# Designing against a helical, greasy patch on an acyl-CoA thioesterase

The target is an acyl-CoA thioesterase from Bacteroidota, possibly a single domain of it. Enzymes of this family split acyl-CoA into a free fatty acid and coenzyme A.

Target sequence: MAKVKKASESLTIMTNIVLPNETNSLRNLFGGELLAKMDRCASISAARHCERRVVTASVNHVSFNHPIPEGGVVVLESKVSRAFSTSMEVYVDVWLDDPINQKKIHTNEGIYTFVAVDEFNRPIPIPDMIPETEEEILRHAAAIRRKELSLILSGRMKPLDSVELKKLFQEPEETKESKKDKK

The binder is a 67-residue minibinder, and this is the design the work begins from.

Starting design: SWKEKLEKYRKIAFEKNGNEEADELAKELISIFEIMVEKLGEDPEKAVSAYLKLLDDFGLIDISKIN

Co-folded model of the target and the binder:
Amino acid sequence: MAKVKKASESLTIMTNIVLPNETNSLRNLFGGELLAKMDRCASISAARHCERRVVTASVNHVSFNHPIPEGGVVVLESKVSRAFSTSMEVYVDVWLDDPINQKKIHTNEGIYTFVAVDEFNRPIPIPDMIPETEEEILRHAAAIRRKELSLILSGRMKPLDSVELKKLFQEPEETKESKKDKK
Amino acid sequence: SWKEKLEKYRKIAFEKNGNEEADELAKELISIFEIMVEKLGEDPEKAVSAYLKLLDDFGLIDISKIN
Repeated sequence: MAKVKKASESLTIMTNIVLPNETNSLRNLFGGELLAKMDRCASISAARHCERRVVTASVNHVSFNHPIPEGGVVVLESKVSRAFSTSMEVYVDVWLDDPINQKKIHTNEGIYTFVAVDEFNRPIPIPDMIPETEEEILRHAAAIRRKELSLILSGRMKPLDSVELKKLFQEPEETKESKKDKK
Repeated sequence: SWKEKLEKYRKIAFEKNGNEEADELAKELISIFEIMVEKLGEDPEKAVSAYLKLLDDFGLIDISKIN
């Protein structure tokens, strides 16, 4: 198994047309159907990264900001955003595609955590992941913050032991001011 | 006050993009930051900026749109 993989090696794209049996009484895609599609897309990215069977450990964030009508073309894109020891985070972007007008609207996103498992459902080590694009680098940095916060909220880590929370309290205020008003 | 700023941003996040689970996360973050400032002596001004950063990480707020 490769020791290190690029984020792009886990890229997964699923294109679907919303079917009548997947919609609510307003003829928009059920949130549960969208969640299932996002989980499946993300699990393929996770499996591509670790080349092992994966199980969904958590769903960290899912937005449903734009209705997706029956007959709509839905594109899901996912990549591993960060690998940890035996787990990885996968970021999913959802688009409503209009190929006639060459237009895509970002409608939803989701953040999933998977664990690689052996034949006995025991966690196993996975390759590390290297981000390359600016977006991948930013998502990679945010993923460790999300993980450590999750550990704090579950009582498995104390706030004082979180390197990432300490970094947030140690950042210079000038960095934030320079983004808004340098002068 | 810094606590009032945290609550303000939590409410902004909930009104724009929240569901109950997302709002619960945002409330729990406030509780953590209260401990860090009040019991552990962290800087309250940095607690506000850190809170916004974490909300942005979870897609609950767009930090570039906050004035």

The site is mostly helical. One target helix offers Arg145, Arg146, Leu149, Ile152 and Leu153; a later stretch offers Pro159, Leu160, Leu165, Leu168 and Phe169. It is a largely greasy surface with positive charge at one end. The binder meets it with its helices 2 and 3 and the loop between them.

The structures and binding outcomes here are all computed, and only experiments could confirm them. Each mutant is built on the running best and replaces it only if predicted to bind better.

## The connecting loop, helix 3 and the outer positions

How does binding respond to glutamate 42 to lysine, in the loop between helices 2 and 3? Predicted binding is unchanged, so the starting design remains the running best. Glu42 packs against the target's Phe169, and Lys42 does the same. Reversing the charge probably matters little because the neighbor it touches is an uncharged aromatic ring.

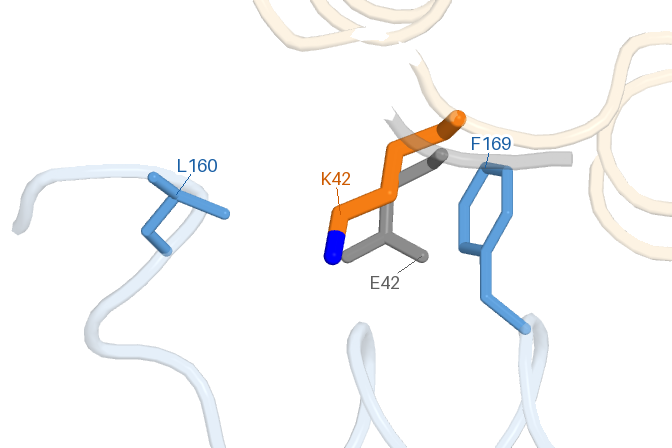
Close-up of glutamate 42 to lysine, with the target's Leu160 and Phe169; old side chain gray, new one orange, target residues blue. Dashes in these pictures mark polar contacts in a single prediction; the text counts only contacts that most of the models share.

Is the leucine 54 to lysine mutant a stronger or weaker binder than the running best? Far weaker, according to the prediction, and it is set aside. In helix 3, Leu54 packs on the target's Arg145 and Leu168. With lysine the model no longer places the binder reliably, so there are no new contacts to read. A likely reason is that a charged side chain is a poor replacement for a greasy one here.

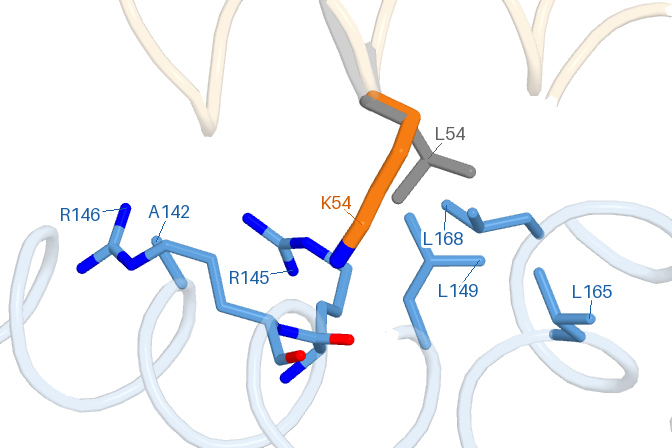
Close-up of leucine 54 to lysine, laid onto the earlier design's pose, with the target's Ala142, Arg145, Arg146, Leu149, Leu165 and Leu168.

Is glutamate 28 to asparagine, in helix 2, an upgrade? No, the prediction makes it more of a sidegrade, and the running best stays. Glu28 rests against the target's Leu153, and the shorter, uncharged Asn28 still does. The negative charge seems to contribute little at this spot.

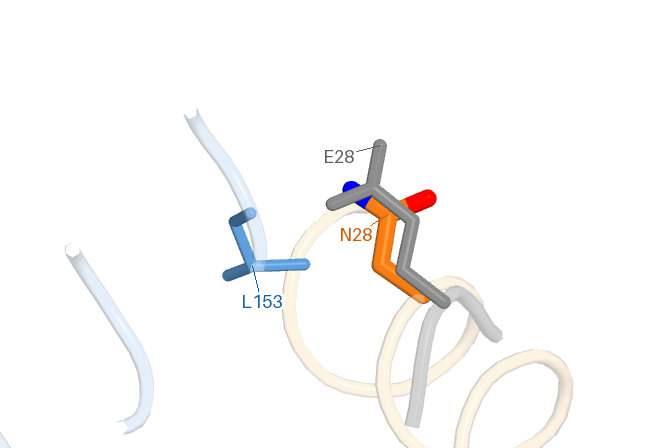
Close-up of glutamate 28 to asparagine, with the target's Leu153.

What is the expected outcome of asparagine 19 to tyrosine, relative to the running best? Likely comparable, so nothing is carried forward. Residue 19 lies in a loop with no lasting contact to the target, and the larger aromatic side chain makes none either. That fits a position outside the working interface.

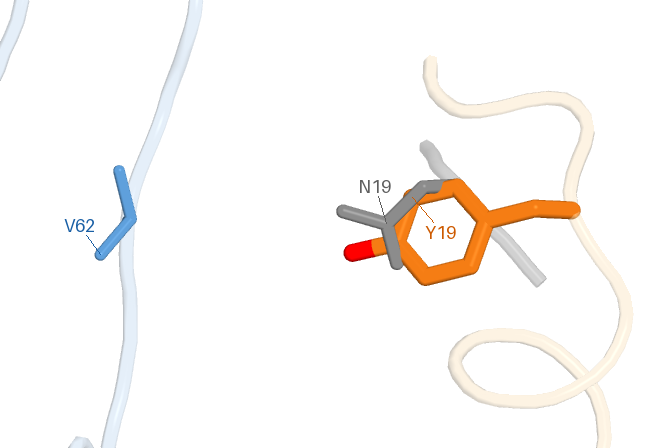
Close-up of asparagine 19 to tyrosine, with the target's Val62.

## Around the target's Phe169 and Leu149

How does binding respond to a double substitution, glutamate 42 to leucine with alanine 47 to glycine? Predicted binding improves, and this mutant becomes the running best. Leu42 still packs on the target's Phe169, while Gly47 now only grazes it. Lys46 loses its side-chain hydrogen bond to the backbone of Phe169, but Val37 now reaches that residue and Met36 reaches the target's Lys166. A greasy residue 42 plausibly suits the aromatic ring, though the pair was tested together and the gain can't be assigned to either change.

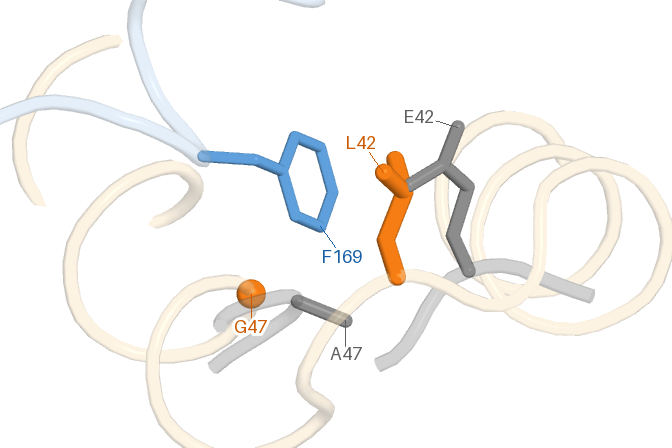
Close-up of glutamate 42 to leucine and alanine 47 to glycine, with the target's Phe169.

Is the leucine 29 to methionine mutant a stronger or weaker binder than the running best? Much stronger, by prediction, and it takes over as the running best. In helix 2, Leu29 packs on the target's Leu149, and so does Met29. Elsewhere Met36 lets go of Phe169 and Leu54 of Arg145. The contacts therefore do not explain the size of this gain.

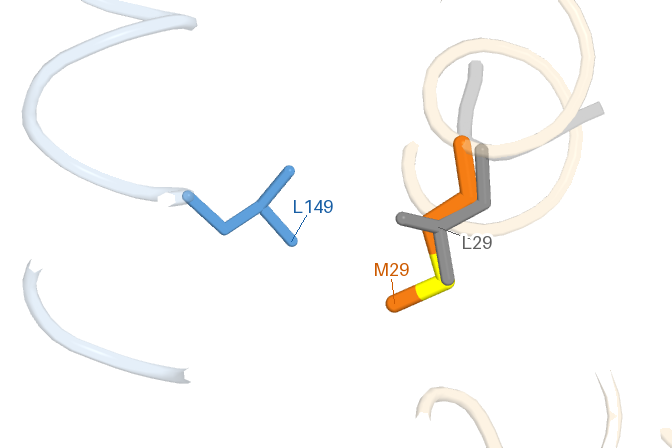
Close-up of leucine 29 to methionine, with the target's Leu149.

## Across the faces of helices 2 and 3

Is methionine 36 to leucine, together with alanine 50 to proline, an upgrade? No, it is predicted to be a severe downgrade, and the running best stands. Leu36 keeps the target's Pro159 but trades Leu165 and Lys166 for Leu160 and Phe169. Pro50 holds the same two neighbors as Ala50, Leu168 and Phe169. Proline is usually unwelcome within a helix, which makes it a suspect, but the pair does not isolate it.

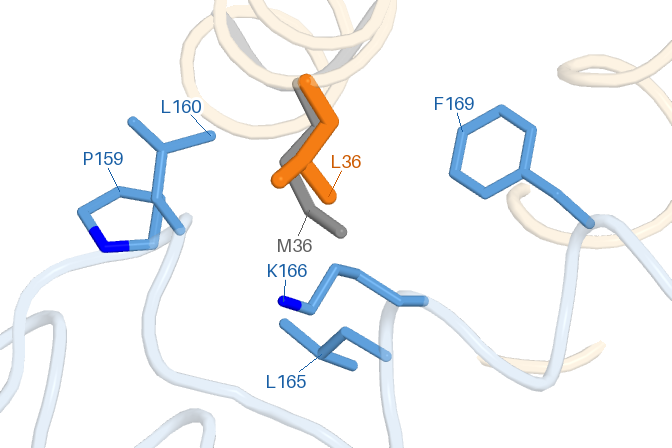
Close-up of methionine 36 to leucine, with the target's Pro159, Leu160, Leu165, Lys166 and Phe169.

What is the expected outcome of glycine 47 to leucine with leucine 54 to glutamine, relative to the running best? Likely impaired, and heavily, so the pair is dropped. Gly47 had barely met the target's Phe169, while Leu54 had packed on Leu165. The mutant has no dependable predicted placement. Losing the greasy residue 54 may be part of the cause, as glutamine is polar, but the added bulk at 47 cannot be ruled out.

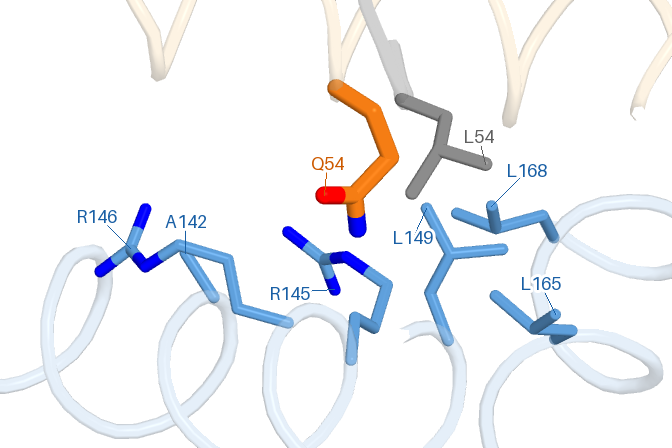
Close-up of leucine 54 to glutamine, laid onto the earlier design's pose, with the target's Ala142, Arg145, Arg146, Leu149, Leu165 and Leu168.

How does binding respond to isoleucine 35 to phenylalanine, in helix 2? Predicted binding is impaired, and the running best is kept. Ile35 only brushes the target's Pro159 and Leu160; Phe35 packs properly on Pro159. Meanwhile Lys39 loses Leu160 and Leu40 loses Lys166. The larger ring may gain its own contact at its neighbors' expense.

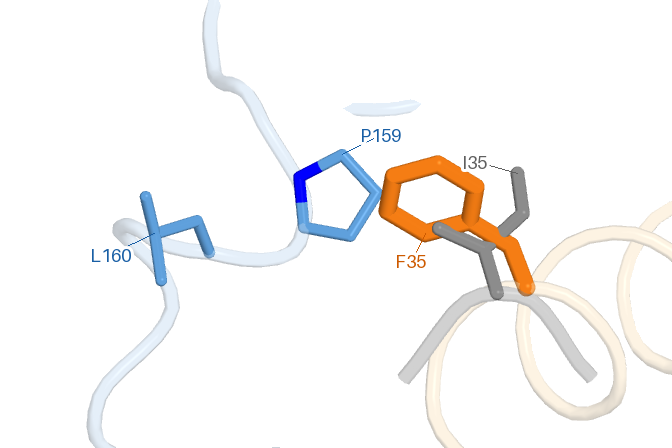
Close-up of isoleucine 35 to phenylalanine, with the target's Pro159 and Leu160.

Is the mutant with leucine 54 to asparagine and phenylalanine 58 to tyrosine a stronger or weaker binder than the running best? Far weaker, the model predicts, and it goes no further. Leu54 had packed on the target's Leu165. Phe58 had packed on Arg146 and Leu149, with its backbone hydrogen-bonded to Asn60. Neither new residue can be placed with confidence. Both substitutions add polarity to greasy side chains, a plausible cause, but their shares cannot be separated.

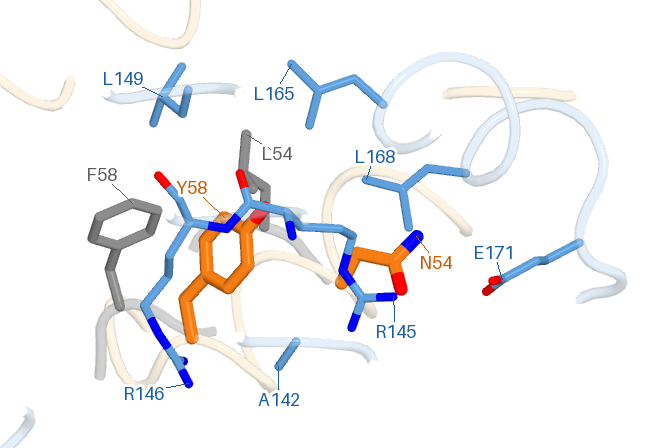
Close-up of leucine 54 to asparagine and phenylalanine 58 to tyrosine, laid onto the earlier design's pose, with the target's Ala142, Arg145, Arg146, Leu149, Leu165, Leu168 and Glu171.

Is methionine 29 to valine with phenylalanine 33 to histidine an upgrade? No, a steep downgrade by prediction, and the running best holds. Val29 scarcely reaches the target's Leu149, where Met29 had packed. His33 still touches Phe169, as Phe33 did. Valine's shorter side chain probably costs contact, though histidine's greater polarity may also count.

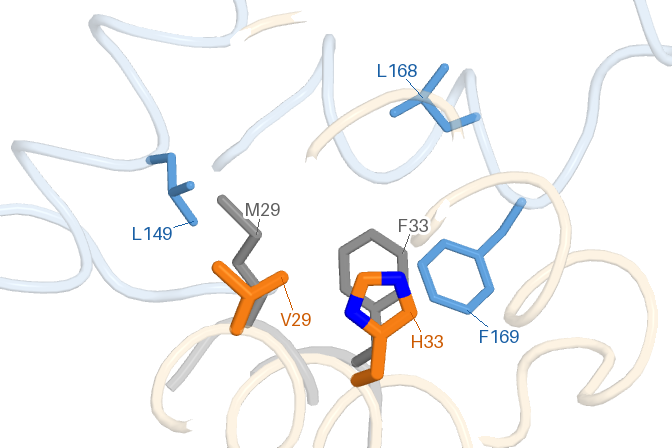
Close-up of methionine 29 to valine and phenylalanine 33 to histidine, with the target's Leu149, Leu168 and Phe169.

## The loop again, and the charged end of the site

What is the expected outcome of leucine 42 to alanine, relative to the running best? Likely impaired, so leucine stays. Ala42 still touches the target's Phe169, but Val37 and Lys46 both lose their hold on it. Since this is a single substitution, the loss belongs to residue 42, and alanine's smaller greasy surface is a reasonable explanation.

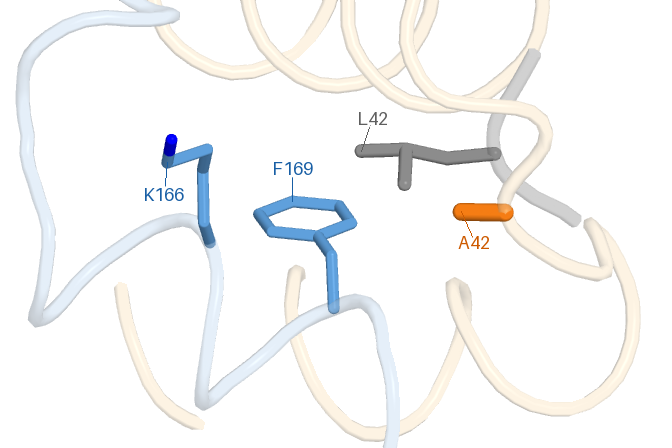
Close-up of leucine 42 to alanine, with the target's Lys166 and Phe169.

How does binding respond to phenylalanine 33 to glutamine with aspartate 57 to glutamate? Predicted binding is badly impaired, and the running best is unchanged. Phe33 had packed on the target's Phe169. Asp57 had formed a salt bridge with Arg145, packed on Ala142, and hydrogen-bonded through its backbone to Arg146. None of this survives in a trustworthy model. Glutamine gives up an aromatic ring, while glutamate keeps the charge on a longer side chain; either could be at fault.

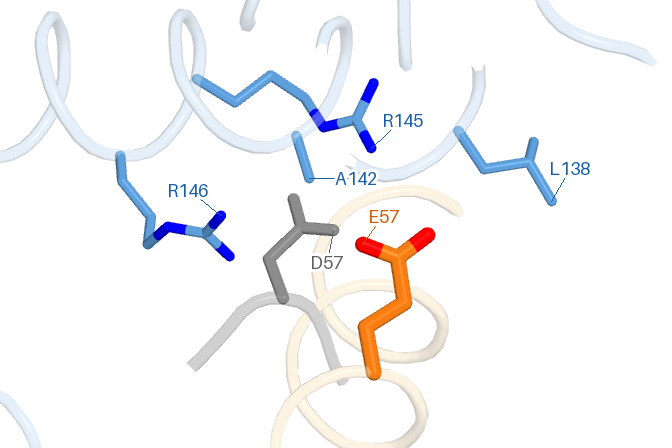
Close-up of aspartate 57 to glutamate, laid onto the earlier design's pose, with the target's Leu138, Ala142, Arg145 and Arg146.

Is the mutant with leucine 42 to isoleucine and phenylalanine 58 to arginine a stronger or weaker binder than the running best? Much weaker, on the computed evidence, and it is discarded. Leu42 had packed on the target's Phe169, and Phe58 on Arg146 and Leu149. The mutant's position on the target is too uncertain to read. Arginine would bring positive charge close to the target's Arg146, a likely problem, although the isoleucine came with it.

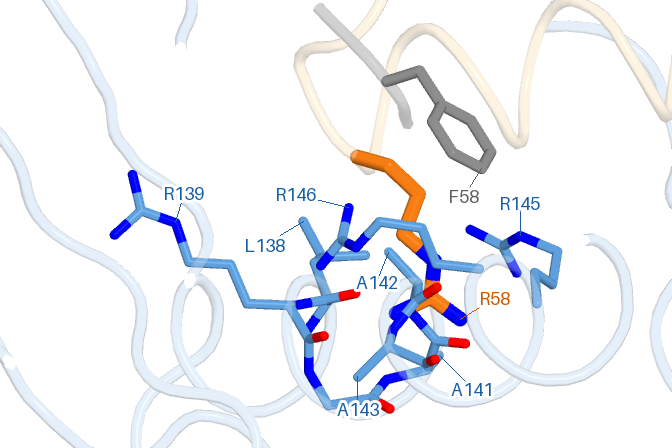
Close-up of phenylalanine 58 to arginine, laid onto the earlier design's pose, with the target's Leu138, Arg139, His140, Ala141, Ala142, Ala143, Arg145 and Arg146.

Is methionine 29 to serine with leucine 42 to lysine an upgrade? No, a downgrade is predicted, and the running best remains. Ser29 barely meets the target's Leu149 and Leu153, while Lys42 keeps its contact with Phe169. Leu54 also loses Leu165. Serine is small and polar, so it probably fills the greasy spot poorly, but the two effects are not separated.

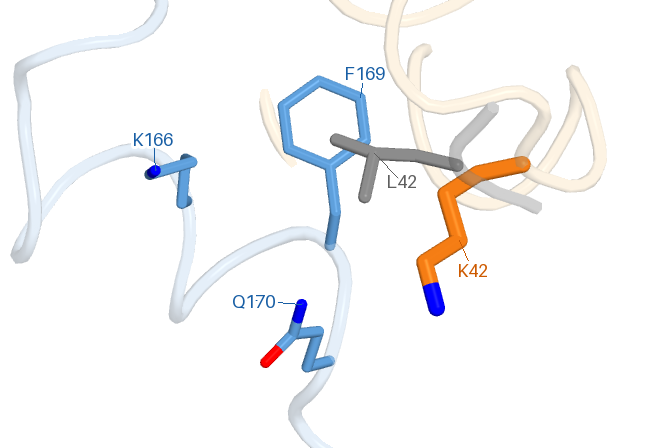
Close-up of leucine 42 to lysine, with the target's Lys166, Phe169 and Gln170.

What is the expected outcome of leucine 40 to valine with leucine 42 to valine, relative to the running best? Likely impaired, so both leucines stay. Val40 gives up the target's Leu160 and Lys166 for Gln170. Val42 keeps Phe169, but Val37 and Lys46 lose it. Valine's smaller side chain may explain the loss, without showing which position matters more.

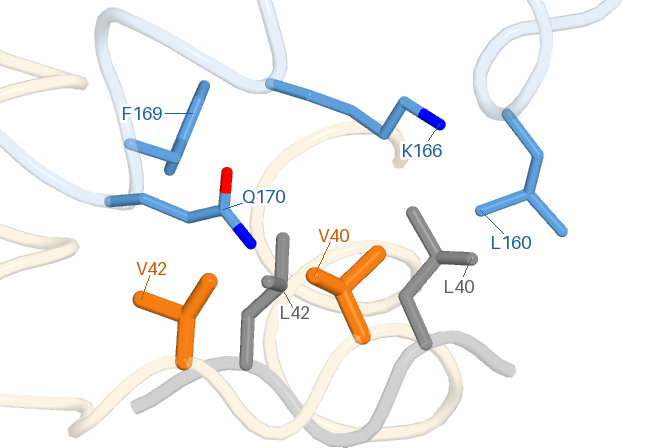
Close-up of leucine 40 to valine and leucine 42 to valine, with the target's Leu160, Lys166, Phe169 and Gln170.

How does binding respond to lysine 53 to isoleucine, in helix 3? Predicted binding is unchanged, and the running best keeps its lysine. Lys53 sits near the like-charged Arg145 of the target and packs on it and Leu168. Ile53 keeps only Leu168. Relief from the like charge may be offset by the lost packing.

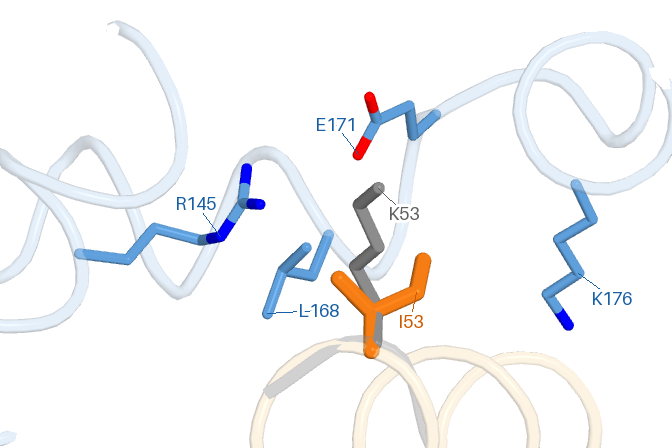
Close-up of lysine 53 to isoleucine, with the target's Arg145, Leu168, Glu171 and Lys176.

## The finished interface

The overall best design carries three substitutions: leucine 29 to methionine, glutamate 42 to leucine and alanine 47 to glycine. It is predicted to bind far better than the starting design.

Final design: SWKEKLEKYRKIAFEKNGNEEADELAKEMISIFEIMVEKLGLDPEKGVSAYLKLLDDFGLIDISKIN

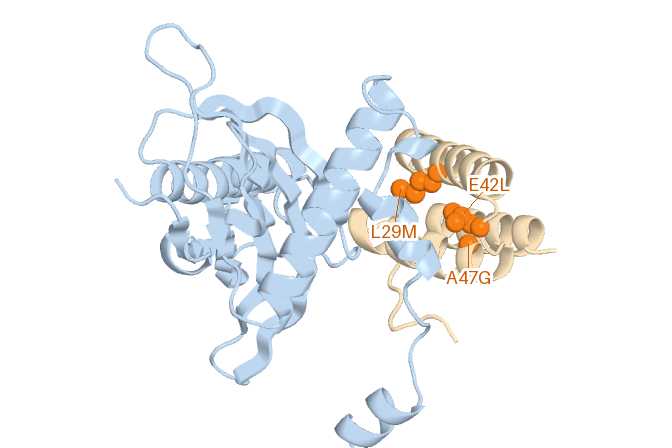
The whole final complex, target pale blue and binder pale orange, with the side chains that differ from the start as orange spheres.

## What this target wants from a binder

The predictions favor a greasy binder face, with a well-placed negative charge at the arginine end. Position 54 most clearly needs a greasy side chain: lysine alone is ruinous, and glutamine and asparagine fail in pairs. Position 29, facing the target's Leu149, favors methionine over leucine, while valine and serine appear only in weaker pairs.

At position 42, beside Phe169, leucine is favored over alanine. Isoleucine, valine and lysine there also appear in losing pairs, so their own effects are less certain. Phe33 and Phe58 look worth keeping as aromatic, greasy residues, and Asp57 as the salt-bridge partner of Arg145, but every test of these three came with another change.

Positions 19, 28 and 53 tolerate the substitutions tried, so they offer freedom rather than obvious gains. The predictions advise against polar replacements at position 54 and a bulky ring at 35. They also urge caution with proline at 50 and added positive charge at 58. A final lesson is that touching the same target residue does not guarantee equal predicted binding: the methionine at 29 and the alanine at 42 both keep their neighbor, yet one helps and the other hurts.